# Redesigning a nanobody against a SgcJ/EcaC family oxidoreductase

Target, a SgcJ/EcaC family oxidoreductase from *Sphingomonas*: MIDRAAADALCAALTAAWNAGDGDAFAAVFSPQADFVNVLGHHACGRDEIAAGHRGIFESVYKGSRNRFSVQDLRDLGGLALMHVKASLDVAEGPMAGAHEALMSVIVDDRDGEPCIVALHNTFVREMPDLKRS

Starting nanobody, numbered sequentially along the chain shown: QVQLVESGGGLVQAGGSLRLSCAASGYTSTRHWIGWYRQAPGKERELVAGIYGSGILIYYADSVKGRFTISRDNAKNTVYLQMNSLKPEDTAVYYCAAGNPFANRDDYWGQGTQVTVSS

Computed backbone of the complex, before any changes:
């Protein structure tokens, strides 16, 4: 079973890779066949697609951004673990400029002696859409 | 059978540095967790820092972040804990522990090394 120290180490590695703008380092904590669903619902299939996608955003919309990933909760699933991770993202300029909060559901597998992420689903924290019309 | 031997403990003034070593013998895999724990008199043993075989995943307790650095030298089968800016509250017996490669747990423990930080 993954413990809190391993979950914190995963979040620290993601944080360091994001803040270095290093898509390959970001993807390195995922299993080769991992599934990643981003805030737009795009599904990256496997570590290579995860790396390419993050290289792309680090060279464009999130260039120079700062992020911090922190464990919210961790639950044993009998050989796998479910954790929820909060991301606090600061973007200095561009169409995504500002502060953003995200919540991720993350499945971790540590059965090979080193934990890795096998699935991650990311969602921006946002308010209900405004349904009023002027 | 895995054996772990700590070394590098001693007496040091506050603000000083020590480097602890954990030499492993027996077997090691690239996925072998090594953790440094400490126990002060009358206190529970606490995890201070840990490193997985790849060196990518590293854990630090909040009380030591920025002051302690864990690293490994796979050629020497040794894990190091560089301890800087030491405080009297870092005084403890320091143990290294290794995970069982089949159970990924801290199943093997060293005998411990004393670190004493004087004010």
């Amino acid at each position: 079973m993954i413990d809190r120290a391993a979950a914190d180490a995963l979040c620290a590695a993601l944080t360091a890779a994001w803040n270095a703008g290093d898509g390959d380092a970001f993807a390195a904590v995922f299993s080769p066949q991992a599934d990643f669903v981003n805030v737009l619902g795009h599904h990256a299939c496997g570590r290579d697609e995860i790396a390419a996608g993050h290289r792309g955003i680090f060279e464009s919309v999130y260039k120079g951004s700062r992020n911090r990933f922190s464990v919210q909760d961790l639950r044993d699933l009998g050989g796998l673990a479910l954790m929820h991770v909060k991301a606090s993202l600061d973007v200095a300029e561009g169409p995504m400029a500002g502060a953003h909060e995200a919540l991720m559901s993350v499945i971790v597998d540590d059965r090979d002696g080193e934990p890795c992420i096998v699935a991650l689903h990311n969602t921006f924290v946002r308010e209900m859409p405004d349904l009023k019309r002027s | 059978q895995v054996q772990l031997v700590e070394s590098g403990g001693g007496l040091v003034q506050a603000g000083g540095s020590l480097r602890l070593s954990c030499a492993a013998s027996g077997y090691t895999s690239t996925r072998h967790w090594i953790g440094w724990y400490r126990q002060a008199p009358g206190k529970e043993r606490e995890l201070v820092a840990g490193i997985y075989g790849s060196g990518i995943l590293i854990y630090y307790a909040d009380s030591v972040k920025g002051r302690f650095t864990i690293s490994r030298d796979n050629a020497k089968n040794t894990v190091y804990l560089q301890m800087n800016s030491l405080k009297p509250e870092d005084t403890a017996v320091y143990y290294c522990a290794a995970g069982n490669p089949f159970a990924n747990r801290d199943d093997y423990w060293g005998q411990g090394t004393q670190v004493t930080v004087s004010s």

Every structure and every verdict on binding here is computed; nothing has been measured.

## Y52R with Y59W

Problem: Indicate whether Y52R together with Y59W raises, lowers, or preserves predicted binding to the target.

Solution: Lowers it, by a large predicted margin, so the starting design remains the incumbent. Both tyrosines sit in CDR2. In the incumbent, Y52 lies against the target's loop residues E114 and P115, and Y59 against its helix residues A5 and D8. The mutant has no reliable modelled placement, so its new contacts cannot be read. Arginine could suit E114 by charge, but it lacks tyrosine's aromatic ring, which may matter beside P115. The pair does not show which replacement does the harm.

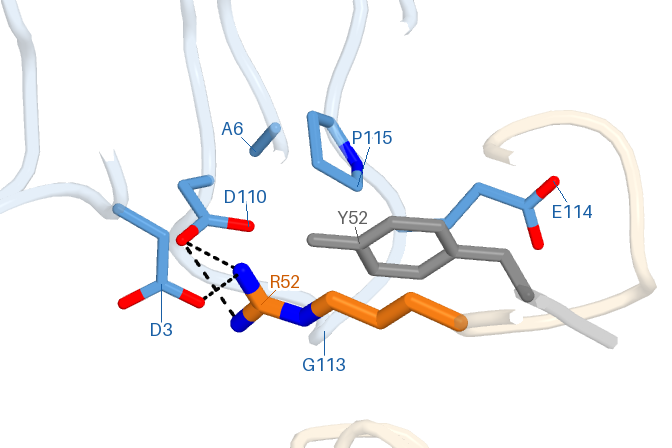
Y52R, with the old side chain in gray, the new one in orange and target residues, including E114 and P115, in blue. Throughout, dashed lines are the polar contacts of just the one model drawn; the text counts only contacts that most of the models share.

## Y52M with G53Y

Problem: Would Y52M plus G53Y likely compromise the predicted hold of the binder on the target?

Solution: Yes, severely, according to the prediction; the incumbent stays. Y52 covers the target's E114 and P115, while its CDR2 neighbour G53 only grazes E114. The model finds no dependable pose for the mutant. Methionine is greasy but not aromatic, and tyrosine is far bulkier than glycine; either change could be responsible, and the two are not separated.

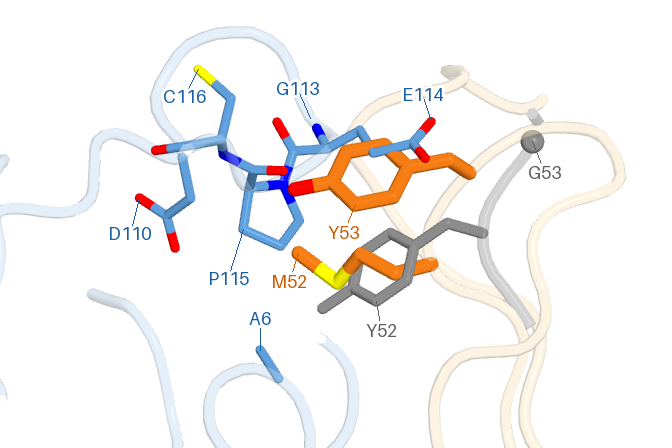
Y52M and G53Y laid onto the earlier design's pose, with target residues including G113, E114 and P115.

## R31K with Y52H

Problem: Would you be so kind as to tell me whether the mutant with R31K and Y52H is predicted to bind the target more tightly or more loosely than the incumbent does?

Solution: Much more loosely, unfortunately, by prediction, and the incumbent is unchanged. R31, in CDR1, has only slight contact with the target's G113 and E114, and K31 keeps its positive charge. Y52 has the fuller contact, on E114 and P115. Histidine is smaller and more polar than tyrosine, which may weaken that packing. This is only an inference, since the mutant's pose is not trustworthy and the replacements come together.

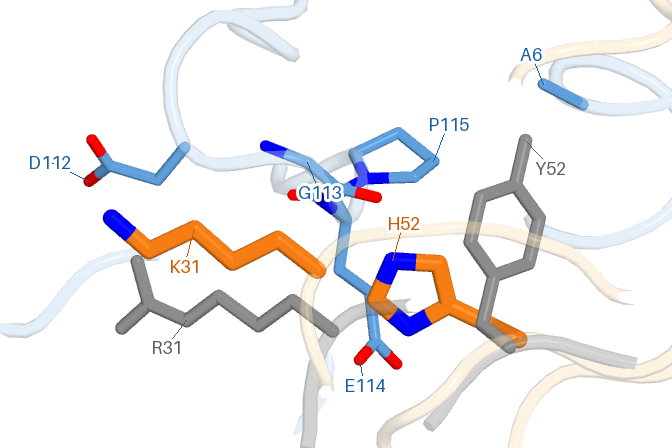
R31K and Y52H laid onto the earlier design's pose, with target residues including D112, G113, E114 and P115.

## P101G

Problem: Does predicted binding survive P101G intact?

Solution: Yes, and it improves in the prediction, so G101 is carried forward into a new incumbent. This CDR3 position has no steady contact with the target either before or after the replacement. The contacts therefore leave the gain unexplained.

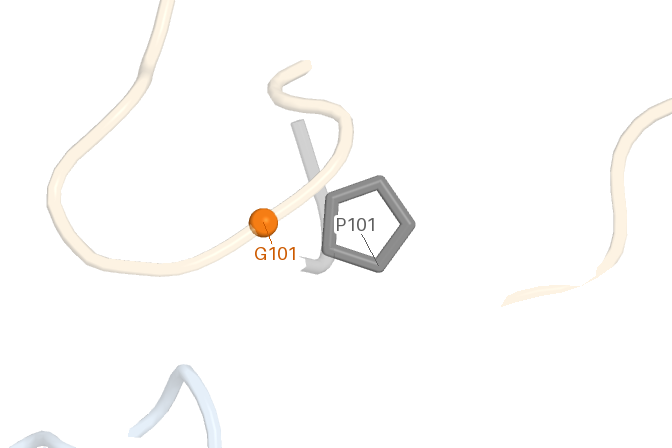
P101G, with no target residue close enough to be drawn.

## Y59L

Problem: I'm sorry to bother you, but could you say whether Y59L is a favourable change for predicted binding to the target?

Solution: No, it is strongly unfavourable in the prediction, and the incumbent keeps Y59. In CDR2, both the old tyrosine and the new leucine rest on the target's helix residue A5. Nearby, the binder's I56 even gains packing on the target's A28. The listed contacts do not account for so large a drop; the lost aromatic ring and hydroxyl may contribute.

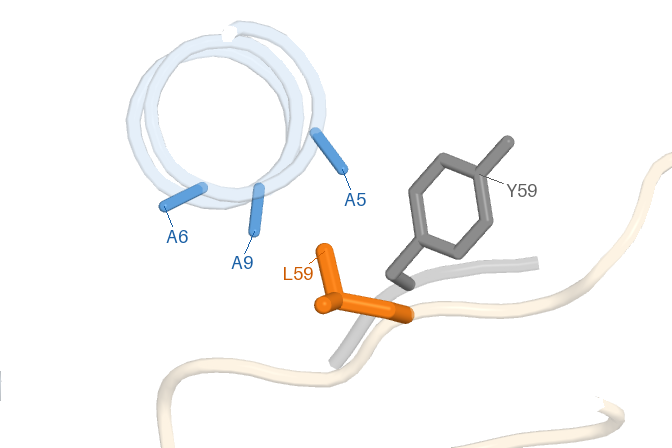
Y59L beside target residues A5, A6 and A9.

## F102S

Problem: Indicate whether F102S raises, lowers, or preserves predicted binding to the target.

Solution: Raises it, by prediction, and S102 joins G101 in the incumbent. In CDR3, F102 packs against the target's R111 and D112, whereas S102 makes only slight contact with G113. Contact is lost, yet the ranking improves. One possible reason is that a greasy phenylalanine is poorly matched to two charged residues, while a small polar serine is easier to accommodate.

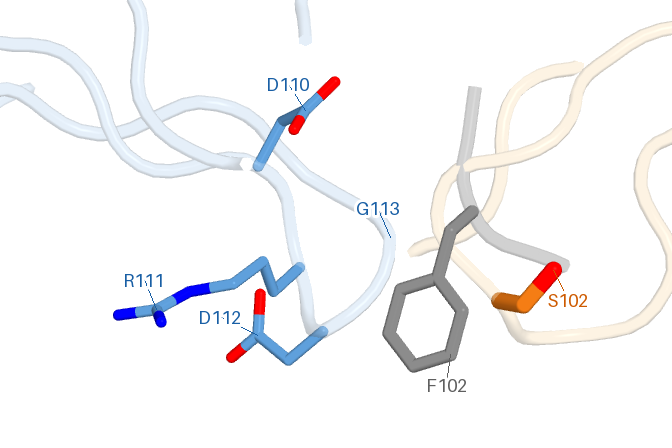
F102S near target residues D110, R111, D112 and G113.

## H32G

Problem: Would H32G likely compromise the predicted hold of the binder on the target?

Solution: Unlikely; the hold is predicted to stay about the same. With no gain to carry forward, the incumbent keeps H32. This CDR1 histidine touches the target's D112 and G113 only lightly, and G32 makes no steady contact. Removing a side chain that contributes so little contact plausibly costs little.

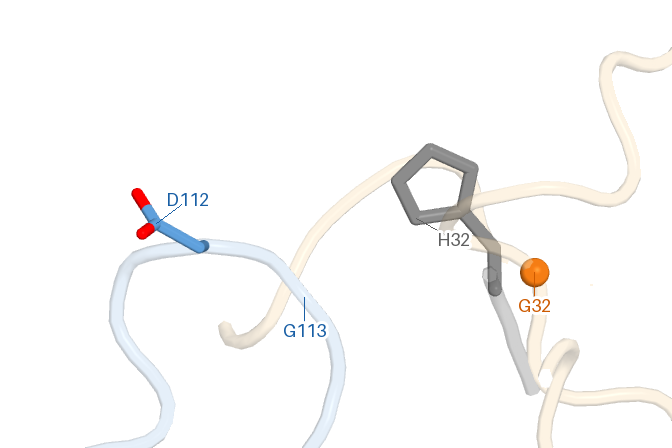
H32G near target residues D112 and G113.

## I56K

Problem: Would you be so kind as to tell me whether the I56K mutant is predicted to bind the target more tightly or more loosely than the incumbent does?

Solution: Far more loosely, in the prediction, so I56 stays. This CDR2 isoleucine lightly touches A13, A28 and V29, all nonpolar residues in the target's helices. No credible pose emerges for K56. The likely problem is a positive charge placed where the target offers a greasy surface.

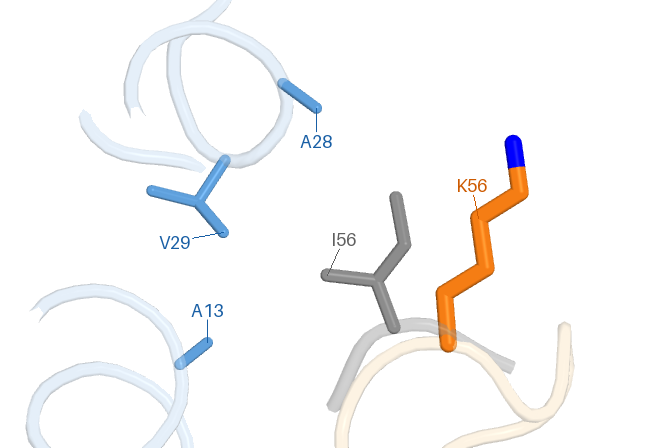
I56K near target residues A13, A28 and V29.

## S54L

Problem: Does predicted binding survive S54L intact?

Solution: No, it weakens greatly in the prediction, and S54 is retained. In CDR2, S54 holds the target's loop residue E114 through two hydrogen bonds, one from its backbone and one from its side chain. The mutant's placement is too uncertain to read. Leucine's side chain cannot form hydrogen bonds, so at least that part of the grip on E114 is probably lost.

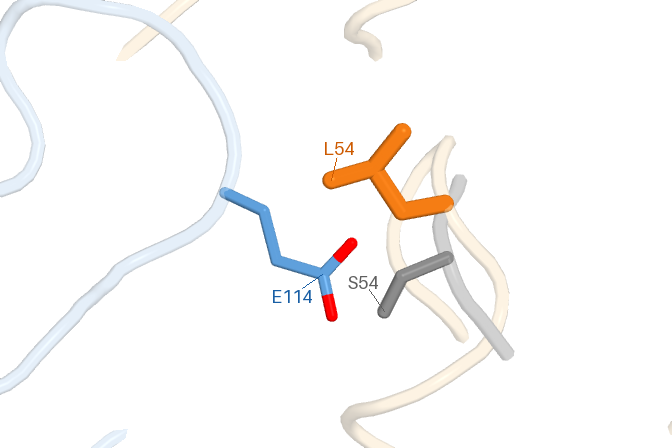
S54L beside target residue E114.

## I34M with G99S

Problem: I'm sorry to bother you, but could you say whether I34M with G99S is a favourable change for predicted binding to the target?

Solution: Yes, favourable by prediction; M34 and S99 are both carried forward. Neither position, one in CDR1 and the other in CDR3, has steady contact with the target before or after. The visible change is elsewhere: the binder's R31 now packs on the target's E114 and forms a salt bridge with it. That attraction of opposite charges may explain the gain, but how the replacements bring it about, and which one matters, is unresolved.

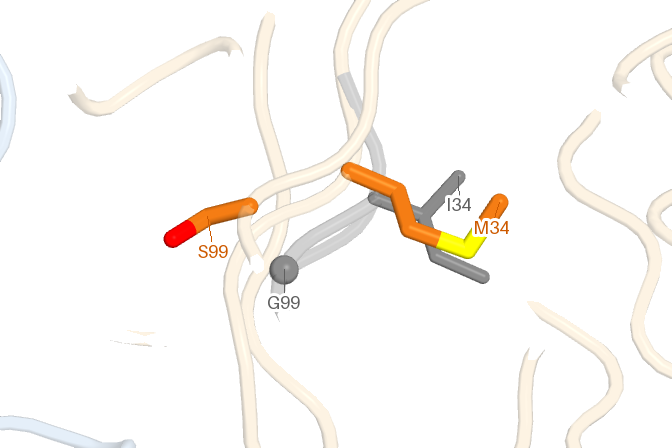
I34M and G99S, with no target residue close enough to be drawn.

## W33R

Problem: Indicate whether W33R raises, lowers, or preserves predicted binding to the target.

Solution: Raises it, in the prediction, and R33 enters the incumbent. In CDR1, W33 only brushes the target's A5 and G113. R33 instead forms a salt bridge with D3, in a loop near the start of the target. The binder's R105 gives up its own salt bridge with D3, so the charge pairing moves rather than adds. Why the new arrangement ranks better is not clear from the contacts alone.

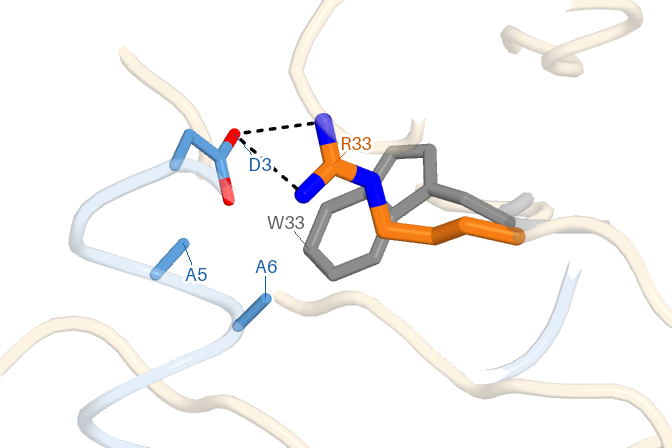
W33R near target residues D3, A5 and A6.

## Y59L in the R33 background

Problem: Would Y59L likely compromise the predicted hold of this newer incumbent on the target?

Solution: Yes, likely compromising it, by a plain predicted margin; Y59 stays. Y59 packs on the target's A5 and D8, while L59 packs on A5 and A9. Leucine thus keeps the greasy contact but loses the one with D8, a polar neighbour that tyrosine's hydroxyl may suit better.

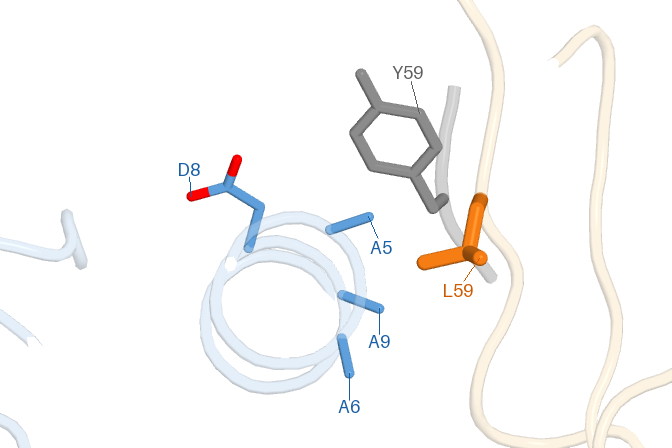
Y59L near target residues A5, A6, D8 and A9.

## G53H

Problem: Would you be so kind as to tell me whether the G53H mutant is predicted to bind the target more tightly or more loosely than the incumbent does?

Solution: More loosely, unfortunately, by prediction, so G53 remains. In CDR2, glycine and histidine alike make only slight contact with the target's E114. Elsewhere, the binder's N104 gains packing on the target's M1 and a side-chain hydrogen bond to its backbone. Against that, R31 loses its packing on G113 and E114, and H32 its packing on G113. Histidine's extra bulk may disturb these CDR1 contacts.

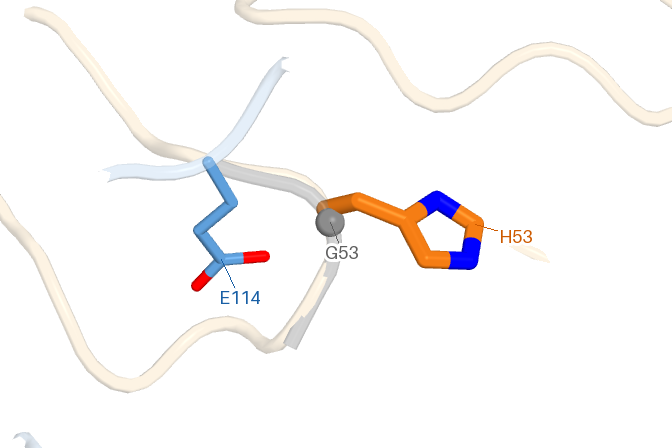
G53H beside target residue E114.

## R31F with A103S

Problem: Does predicted binding survive R31F and A103S together intact?

Solution: No, it weakens greatly in the prediction, and the incumbent is kept. In CDR1, R31 packs on the target's D112, G113 and E114 and forms salt bridges with both acids; F31 has no steady contact. In CDR3, A103 packs on I2 and makes a backbone hydrogen bond to D110, while S103 only grazes M1 and D110. Losing arginine's charge beside two acids is a likely cause, but this pair cannot apportion the damage.

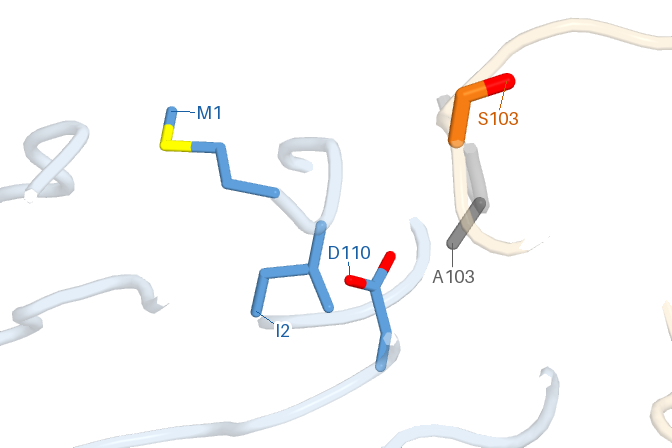
A103S near target residues M1, I2 and D110.

## L57F with Y59L

Problem: I'm sorry to bother you, but could you say whether L57F with Y59L is a favourable change for predicted binding to the target?

Solution: No, strongly unfavourable by prediction; L57 and Y59 both stay. In CDR2, F57 touches more of the target than L57 does, adding A13, V29 and E114 to A9, L10 and P115. L59 trades D8 for A9. Y59L alone lowers the ranking of this same incumbent less severely, so F57's broader contact brings no visible rescue, and its bulk may even hurt.

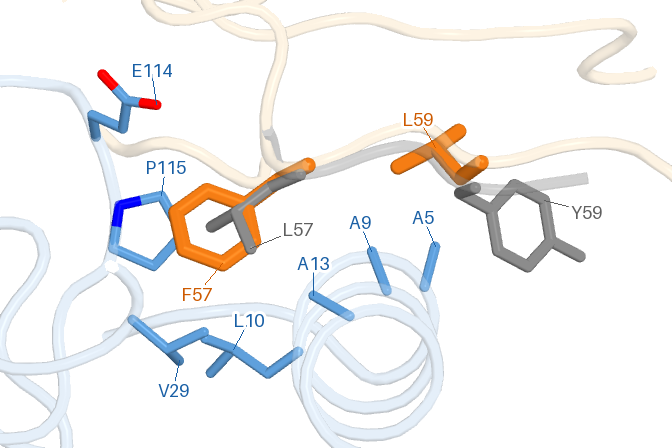
L57F and Y59L near target residues including A5, A9, L10, V29 and P115.

## R31F

Problem: Indicate whether R31F raises, lowers, or preserves predicted binding to the target.

Solution: Lowers it, by a large predicted margin, and R31 stays. The CDR1 arginine's packing on D112, G113 and E114 disappears, as do its salt bridges with the two acids. Phenylalanine is aromatic but uncharged, so it cannot replace them. This mutant shows that R31F is enough for a large predicted loss without A103S, whose own effect remains unknown.

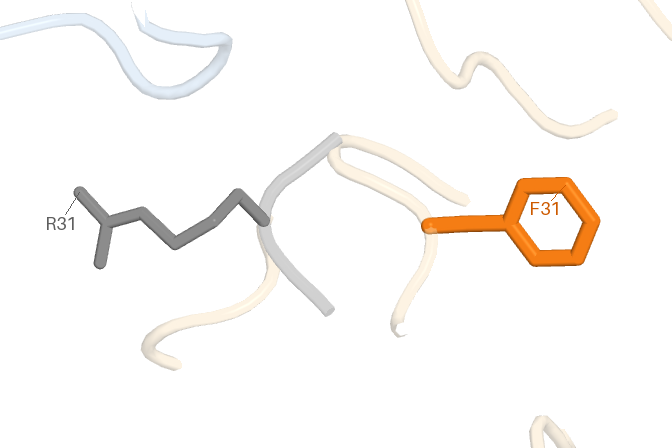
R31F, with the old binder laid onto the new pose and no target residue close enough to be drawn.

## The best design

The overall best carries W33R, I34M, G99S, P101G and F102S. It ranks far better than the starting design, with a confidently predicted interface.

Final design: QVQLVESGGGLVQAGGSLRLSCAASGYTSTRHRMGWYRQAPGKERELVAGIYGSGILIYYADSVKGRFTISRDNAKNTVYLQMNSLKPEDTAVYYCAASNGSANRDDYWGQGTQVTVSS

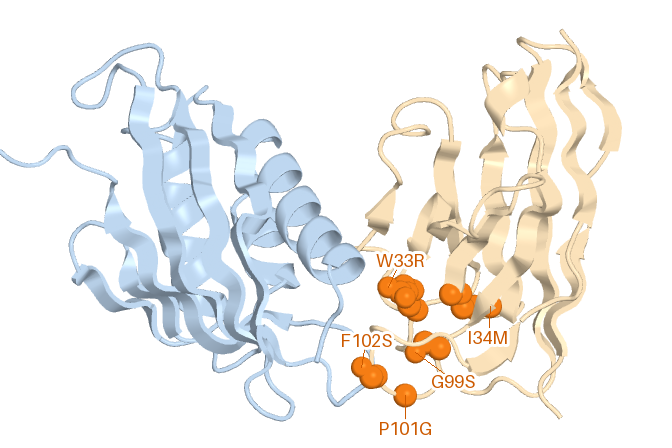
The whole final complex, with the target in pale blue, the binder in pale orange and the side chains that differ from the start as orange spheres.

## What this target wants from a binder

The predictions favor positive charge in CDR1, facing the target's acidic loops. R31 answers D112 and E114, and phenylalanine there is costly; lysine is tried only alongside Y52H, so it remains open. R33 answers D3. Position 32 looks tolerant, at least in the earlier background where glycine is tried.

In CDR2, they favor a small hydrogen-bonding residue at 54 for E114, and nonpolar side chains at 56 and 57 near the target's helices. A charge at 56 is best avoided, and phenylalanine at 57 has no support, though it is tested only with Y59L. Tyrosine at 59 is better than leucine in both backgrounds. Tyrosine at 52, over E114 and P115, also looks worth keeping, although each of its replacements comes with another change. Glycine suits 53 better than histidine does.

In CDR3, they favor glycine at 101 and serine, rather than bulky phenylalanine, at 102. A103, with its packing on I2 and backbone hydrogen bond to D110, and N104, packing on D3, complete the modelled contacts. M34 and S99 help as a pair without touching the target, a reminder that contacts alone do not explain every predicted gain.